# Side-chain choices in a minibinder for ZapA

The target is the cell division protein ZapA from Capnocytophaga, or possibly one domain of it.

Target sequence: MSKKLRITLKIADRSYPLRILPEQEQAYREAAERINKQIAYFEQYFPIKDRQDSLAMCAISLATPLFQESLADENQKEKNIERLEKIHQTLVEISNNR

Starting sequence of the 88-residue helical minibinder: MSEAEEAEAANRAEAERMSPEEKERARRLKRELLRALRTLLRKAERKGNRELAEGTRRFIHHVEHNPMSPETAQTMTIMIQILLGRLD

Predicted complex (target, then binder):
């Protein structure tokens, strides 16, 4: 049996009804508040005509830190892979010199 | 209090609690933000976008004269980079 709570988030002057677990409510409300404050802070300096553009910029700015650790790990893996590929190619070239 | 004023006050309060390491990181990130803002200002002026140029000048002044957390400097820089890409 679902124990979902129905809430409404107001983001950039639009309302978004959601059904969530009660223990998630604080996080959802804090996220909406953070988004709205960041958009208001930005828009007080920059004339943005389309609120969807403000939302897209805010979304990227908040999401980028979530992937910073993953990107660091991928960059190291990419460097290691590139080194191994270079070694492999060198070995192939040596084999083909005959 | 408007949402913008609340956001400004929250940013200032967060910056006041920074450790020395956070303050140094904030200084570096603010320099990067200011570099992006100065590029934005030049583009706005070349395109004759007076509203954008004036807002950018106001934000440059704000950044130069107010404390800012590393997180705020980072997120604003990303948003400015997106604006820069849209002016092409």
């Amino acid at each position: 049996m679902s124990k979902k709570l129905r809430i409404t988030l107001k983001i950039a002057d639009r309302s978004y009804p959601l059904r969530i677990l009660p223990e998630q409510e604080q996080a959802y409300r804090e996220a909406a508040e953070r988004i709205n404050k960041q958009i208001a802070y930005f828009e007080q300096y920059f004339p943005i005509k389309d609120r969807q553009d403000s939302l897209a910029m805010c979304a990227i700015s908040l999401a980028t830190p979530l992937f910073q650790e993953s990107l660091a790990d991928e960059n190291q893996k990419e460097k290691n892979i590139e080194r191994l590929e270079k070694i492999h190619q060198t070995l192939v070239e040596i084999s083909n010199n005959r | 209090m408007s949402e913008a004023e609340e956001a400004e006050a929250a940013n200032r309060a967060e910056a006041e609690r920074m450790s020395p390491e956070e303050k140094e990181r904030a200084r570096r990130l603010k320099r990067e933000l200011l570099r992006a803002l100065r590029t934005l200002l030049r583009k706005a002026e070349r395109k004759g976008n007076r509203e954008l140029a004036e807002g950018t000048r106001r934000f440059i002044h704000h950044v130069e004269h107010n404390p800012m957390s590393p997180e705020t400097a980072q997120t604003m820089t990303i948003m400015i980079q997106i604006l820069l890409g849209r002016l092409d």

The site on ZapA is mostly helical. It includes the aromatic residues Tyr41, Phe42, Tyr45 and Phe46, a more polar stretch from Arg34 to Gln38, and a helical face from Asp53 to Gln68.

All structures and outcomes here are computed, not measured, and real binding may differ. Each mutant is compared with the parent sequence, meaning the best design so far.

## 1. p.Met79Ala

Met79, on binder helix 4, lies against target Gln38, Phe42, Met57, Cys58 and Ser61. With alanine, predicted affinity decreases. The binder can no longer be placed reliably, probably because a methyl group leaves this pocket largely empty.

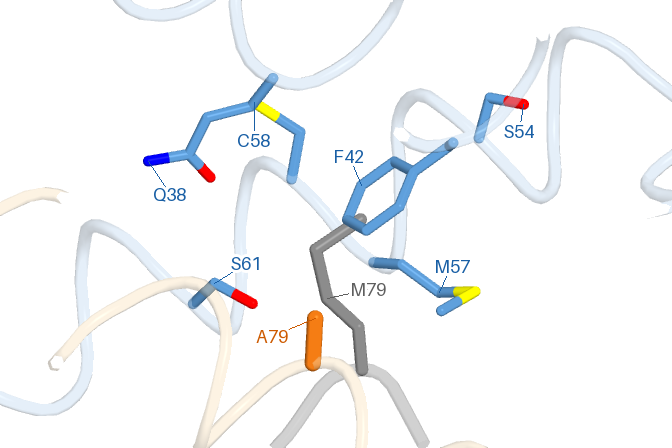
p.Met79Ala near target Phe42, Met57 and Ser61, with the old side chain gray, the new one orange and target residues blue. Dashes in these pictures mark polar contacts in a single prediction; some don't hold up in repeat predictions, and the text doesn't count them.

## 2. p.Glu6Ile/p.Phe59Leu/p.Met68Gly

Phe59, on binder helix 3, meets target Tyr41, Tyr45 and Phe46. Binder Glu6 has no stable partner, and loop residue Met68 grazes target Tyr41. Together, the mutations are predicted to be harmless, and the parent sequence stays. Leu59 keeps the same aromatic neighbors, suggesting that leucine can fill this space, although binder His62 loses its hydrogen bond to target Tyr41.

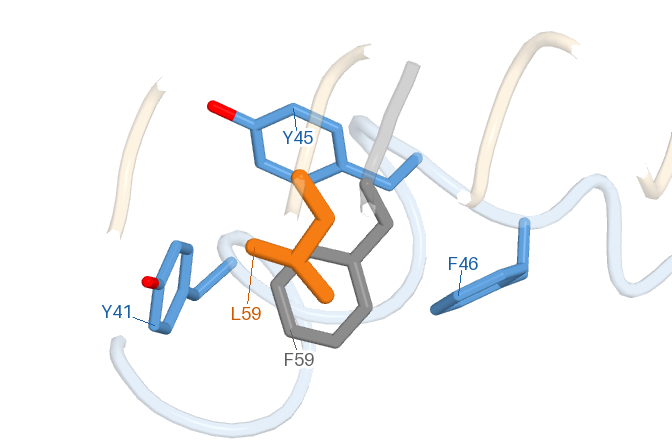
p.Phe59Leu beside target Tyr41, Tyr45 and Phe46.

## 3. p.Phe59His

Histidine replaces the same phenylalanine in the target's aromatic cluster. This mutant is expected to be a weaker binder. Its placement is uncertain, and a polar ring is probably a poor match for these hydrophobic surroundings.

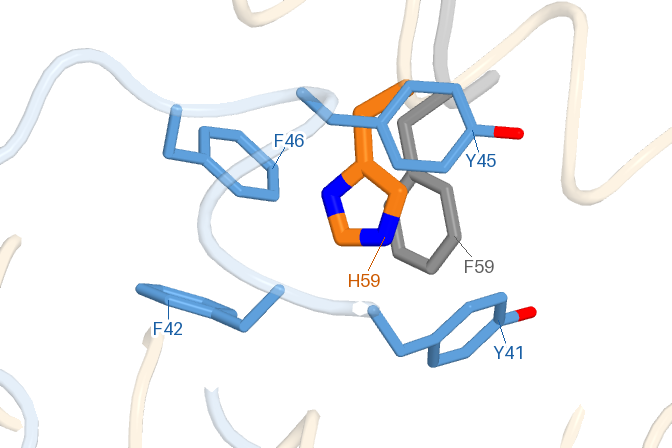
p.Phe59His overlaid on the parent pose, with target Tyr41, Phe42, Tyr45 and Phe46.

## 4. p.Ala7Tyr

Ala7, on binder helix 1, makes no lasting contact with ZapA. Predicted affinity increases greatly, and this mutant becomes the parent sequence.

Tyr7 rests against target Arg34, Lys37, Gln38 and Tyr41. Its neighbors join in: binder Glu3 and Glu6 now pack against target Lys37, and binder Ala4 against target Ala40. Long polar side chains offer carbon-rich stems on which a ring can lie, so the tyrosine probably anchors helix 1 to a surface that alanine cannot reach.

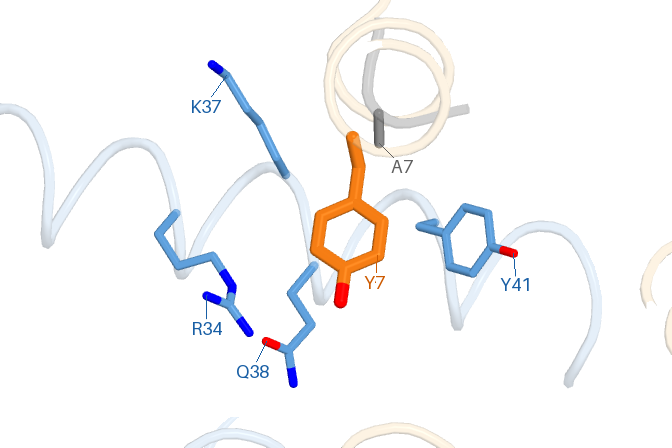
p.Ala7Tyr among target Arg34, Lys37, Gln38 and Tyr41.

## 5. p.Ala4Arg/p.Glu6Asp/p.Glu71Leu

Binder Ala4 touches target Ala40, while Glu6 and Glu71 form salt bridges with target Lys37 and Arg34, respectively. The mutant is predicted to bind much more weakly. Arg4 and Asp6 find no stable partners, and Leu71 only packs against target Arg34. Lost charge pairing and crowding at position 4 may both contribute.

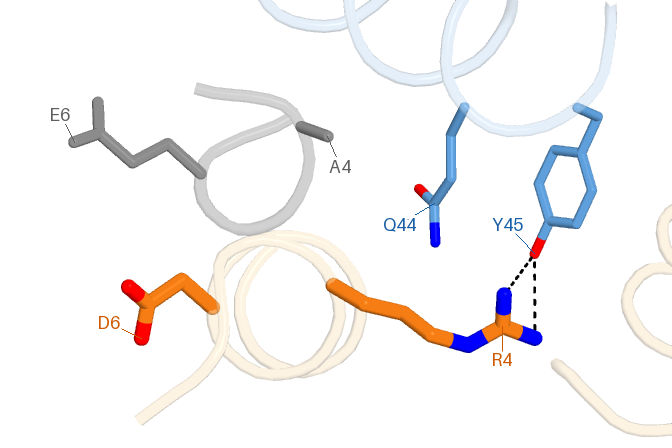
p.Ala4Arg/p.Glu6Asp with target Gln44 and Tyr45, the parent overlaid on the new pose.

## 6. p.Glu8Asp/p.Arg58Glu/p.Ile78Met

Binder Glu8 brushes target Tyr41, Arg58 hydrogen-bonds to the backbone of target Gln44 and leans on target Tyr45, and Ile78 covers target Ile60, Ser61 and Thr64. Predicted affinity hardly changes, so nothing is kept. Glu58 loses the hydrogen bond, Asp8 settles against target Tyr41, and Met78 trades target Ile60 for Pro65. Gains and losses may cancel.

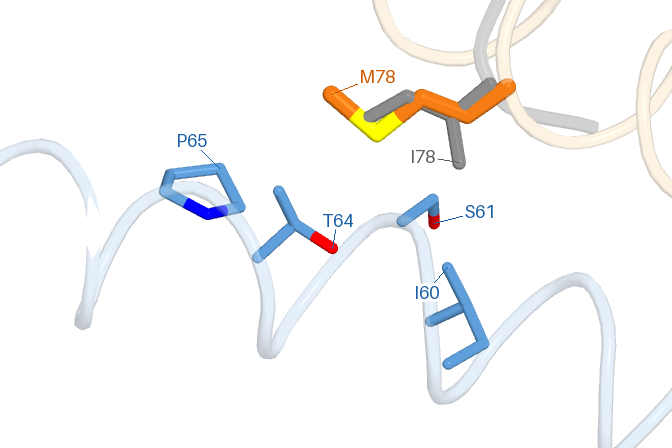
p.Ile78Met with target Ile60, Ser61, Thr64 and Pro65.

## 7. p.Leu37Val

Leu37, on binder helix 2, touches target Phe46. Shortening it is predicted to be harmless, and the parent sequence stands. Val37 falls out of contact, but binder Thr56 now meets that ring, perhaps compensating.

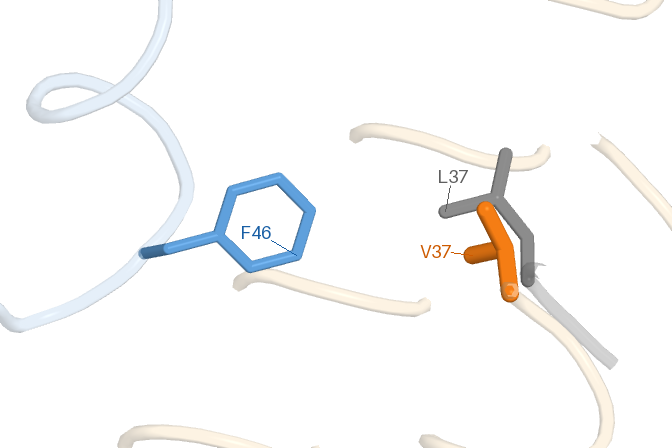
p.Leu37Val near target Phe46.

## 8. p.Ala4Tyr/p.Gly55Phe/p.Met79Thr

Binder Ala4 faces target Ala40, Gly55 skims target Tyr45 and Phe46, and Met79 fills the pocket by target Phe42 and Met57. Predicted affinity decreases sharply. No reliable complex emerges. Added bulk in tight places or a short polar residue in the pocket could be responsible.

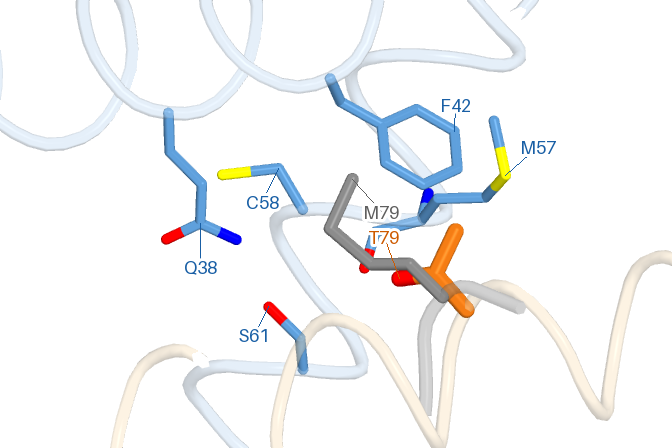
p.Met79Thr overlaid on the parent pose, near target Phe42, Met57 and Ser61.

## 9. p.Ala4Met

Here only binder Ala4, the partner of target Ala40, changes. A far weaker binder is expected. Met4 reaches target Tyr41 and Gln44 instead, while binder Glu3 and Glu6 let go of target Lys37. The longer side chain probably pushes helix 1 out of position.

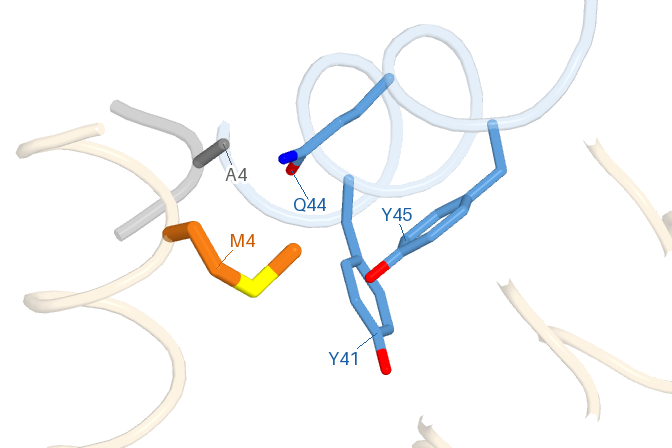
p.Ala4Met with target Tyr41, Gln44 and Tyr45, the parent overlaid on the new pose.

## 10. p.Glu51Gln

Glu51, on binder helix 3, rests on target Pro47. The mutation is predicted to be neutral and is not retained. Gln51 makes the same contact, so the charge seems dispensable.

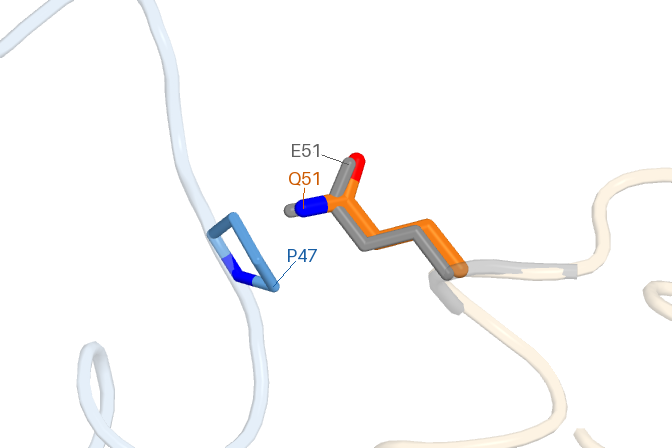
p.Glu51Gln beside target Pro47.

## 11. p.Tyr7Leu/p.Thr56Leu/p.Phe59Val

Binder Tyr7 covers the patch around target Lys37, Phe59 sits in the aromatic cluster, and Thr56 just reaches target Tyr45 and Phe46. This combination is predicted to be very harmful. The binding mode is unresolved. Removing both rings plausibly costs packing, but no single mutation can be blamed.

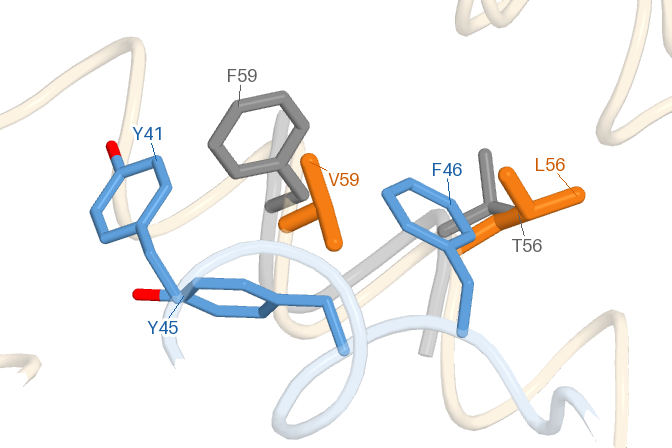
p.Thr56Leu/p.Phe59Val overlaid on the parent pose, with target Tyr41, Tyr45 and Phe46.

## 12. p.Glu3Lys/p.Tyr7Glu/p.Phe59Tyr

Binder Glu3 touches target Asn36 and Lys37, while Tyr7 and Phe59 both meet target Tyr41. The mutant is predicted to bind more weakly. Tyr59 keeps its packing and adds a hydrogen bond to target Tyr41, but binder positions 3, 4, 6 and 7 lose contacts. The disengagement of helix 1 is the likelier cause.

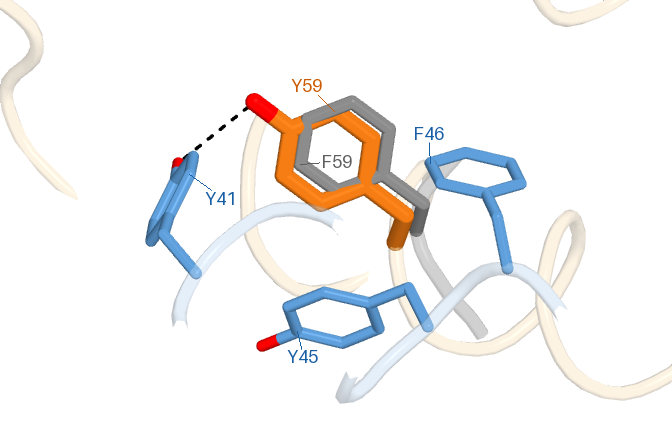
p.Phe59Tyr beside target Tyr41, Tyr45 and Phe46.

## 13. p.Ile80Val

Ile80, on binder helix 4, contacts target Phe42 and Phe46. Predicted affinity is about the same, and isoleucine stays. Val80 retains only target Phe42, perhaps sufficient because other binder residues cover target Phe46.

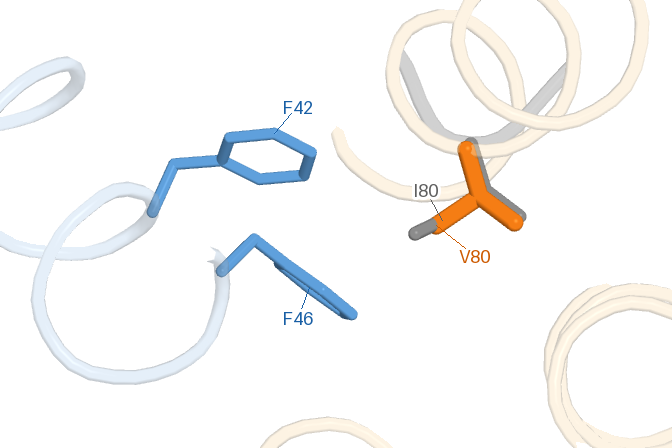
p.Ile80Val with target Phe42 and Phe46.

## 14. p.Tyr7Phe/p.Thr75Gln/p.Arg86Met

Binder Tyr7 lies on target Arg34, Lys37, Gln38 and Tyr41. On helix 4, Thr75 touches target Gln38 and Ser61, and Arg86 forms a salt bridge with target Asp53. The mutant is predicted to bind more tightly and becomes the parent sequence.

Phe7 keeps the ring's contacts. Gln75 hydrogen-bonds to target Arg34, which loses its salt bridge to binder Glu71, and Met86 packs against target Asp53. Glutamine's longer reach may help, although its effect is not isolated.

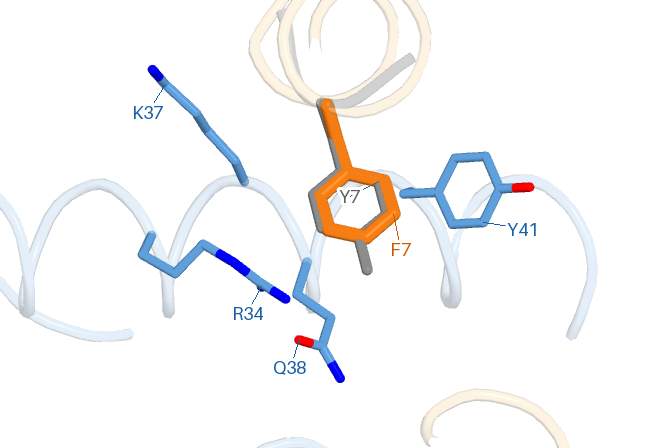
p.Tyr7Phe among target Arg34, Lys37, Gln38 and Tyr41.

## 15. p.Phe7Tyr

The hydroxyl returns to the binder ring lying between target Arg34 and Tyr41. Predicted affinity is essentially unchanged, so Phe7 remains. Both rings have the same partners, suggesting that the previous gain comes from position 75, position 86 or both.

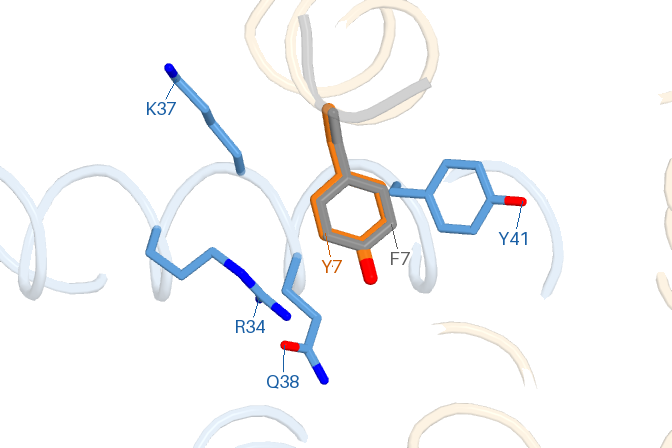
p.Phe7Tyr among target Arg34, Lys37, Gln38 and Tyr41.

## 16. p.Glu51Ile/p.Leu52Asp/p.Phe59Ile

Binder Glu51 and Leu52 touch target Pro47, and Phe59 occupies the aromatic cluster. This mutant is expected to be a much weaker binder. It has no dependable placement. A charge replacing leucine or a beta-branched residue replacing the ring could disturb the packing of helix 3.

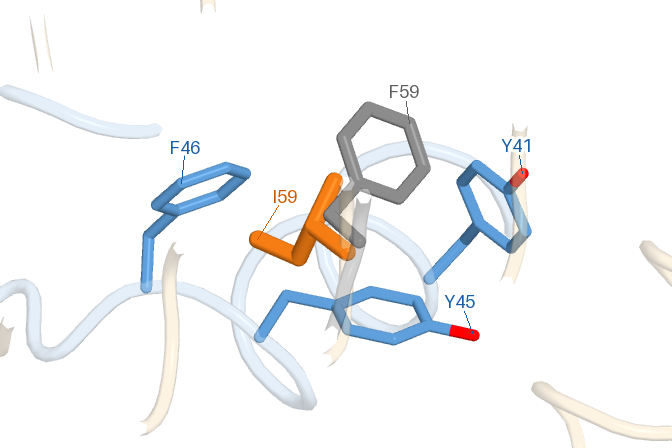
p.Phe59Ile overlaid on the parent pose, with target Tyr41, Tyr45 and Phe46.

## 17. p.Glu3Ala/p.Glu6Gly/p.Met79Ile

Both binder glutamates contact target Lys37, and Met79 fills its pocket. Predicted affinity decreases. Gly6 cannot form the salt bridge, and Ile79 keeps target Phe42, Met57 and Ser61 but misses target Gln38 and Cys58. Either loss could matter.

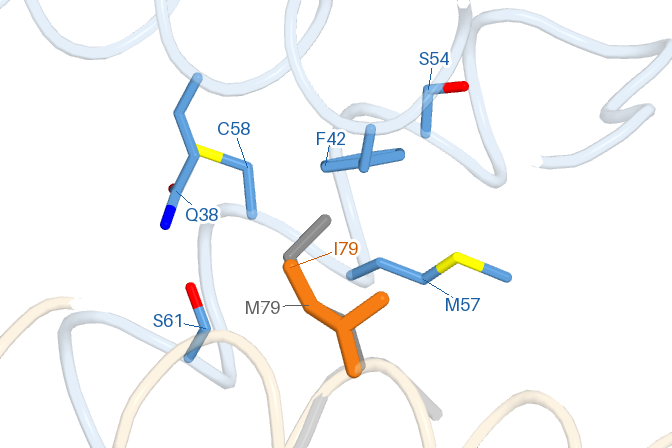
p.Met79Ile near target Gln38, Phe42, Met57, Cys58 and Ser61.

## 18. p.Glu6Pro

Binder Glu6 pairs with the charge of target Lys37. Proline is predicted to be harmful. It still touches the lysine, but the salt bridge disappears, and binder Glu3 and Ala4 lose packing too. Lacking a backbone NH, proline may also distort helix 1.

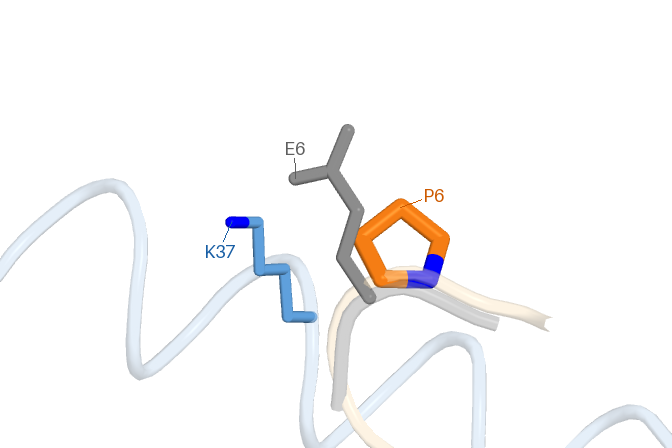
p.Glu6Pro beside target Lys37.

## 19. p.Ala4Ser/p.Phe59Ile/p.Ile82Met

Binder Ala4 meets target Ala40, Phe59 the aromatic cluster, and Ile82 target Met57 and Ile60. Much weaker binding is predicted. Ser4 adds a hydrogen bond to target Gln44, and Met82 shifts to target Ala56 and Met57. Ile59 misses target Tyr41, and binder His62 loses its hold on target Tyr41 and Tyr45, so a poorer fit along helix 3 is a plausible cause.

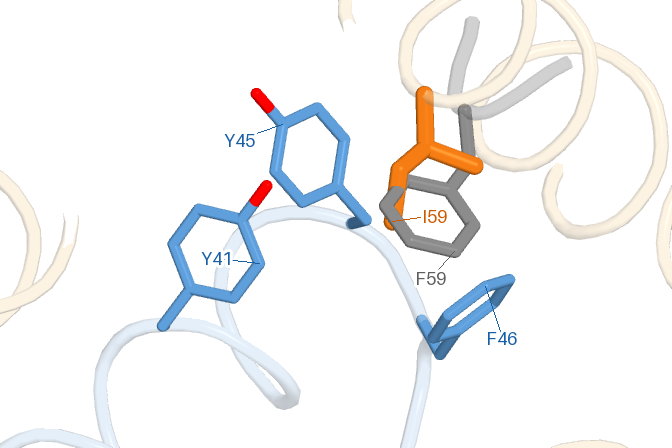
p.Phe59Ile beside target Tyr41, Tyr45 and Phe46.

## What ZapA wants from a binder

Mutant 14 is the best overall and is expected to be a far stronger binder than the start, from which it differs by p.Ala7Phe/p.Thr75Gln/p.Arg86Met.

Final sequence: MSEAEEFEAANRAEAERMSPEEKERARRLKRELLRALRTLLRKAERKGNRELAEGTRRFIHHVEHNPMSPETAQQMTIMIQILLGMLD

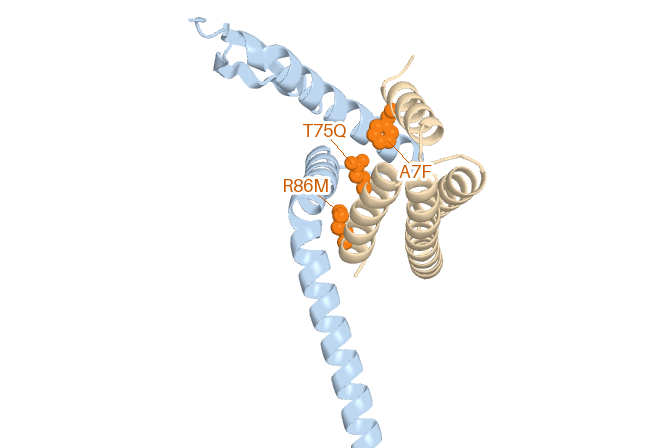
The final complex, with ZapA pale blue, the binder pale orange and side chains that differ from the start as orange spheres.

The predictions favor three binder anchors: phenylalanine or tyrosine at position 7, against target Arg34, Lys37, Gln38 and Tyr41; phenylalanine, or apparently leucine, at 59 in the aromatic cluster; and a long, flexible methionine at 79. They also favor a small alanine at 4, glutamate at 6 opposite target Lys37, and Gln75 together with Met86. Binder positions 37, 51 and 80 tolerate conservative changes.

They disfavor methionine at 4, proline at 6, histidine at 59 and alanine at 79. Other bulky residues at 4, leucine or glutamate at 7, and beta-branched residues at 59 or 79 also look unfavorable, although that evidence comes only from combined mutations.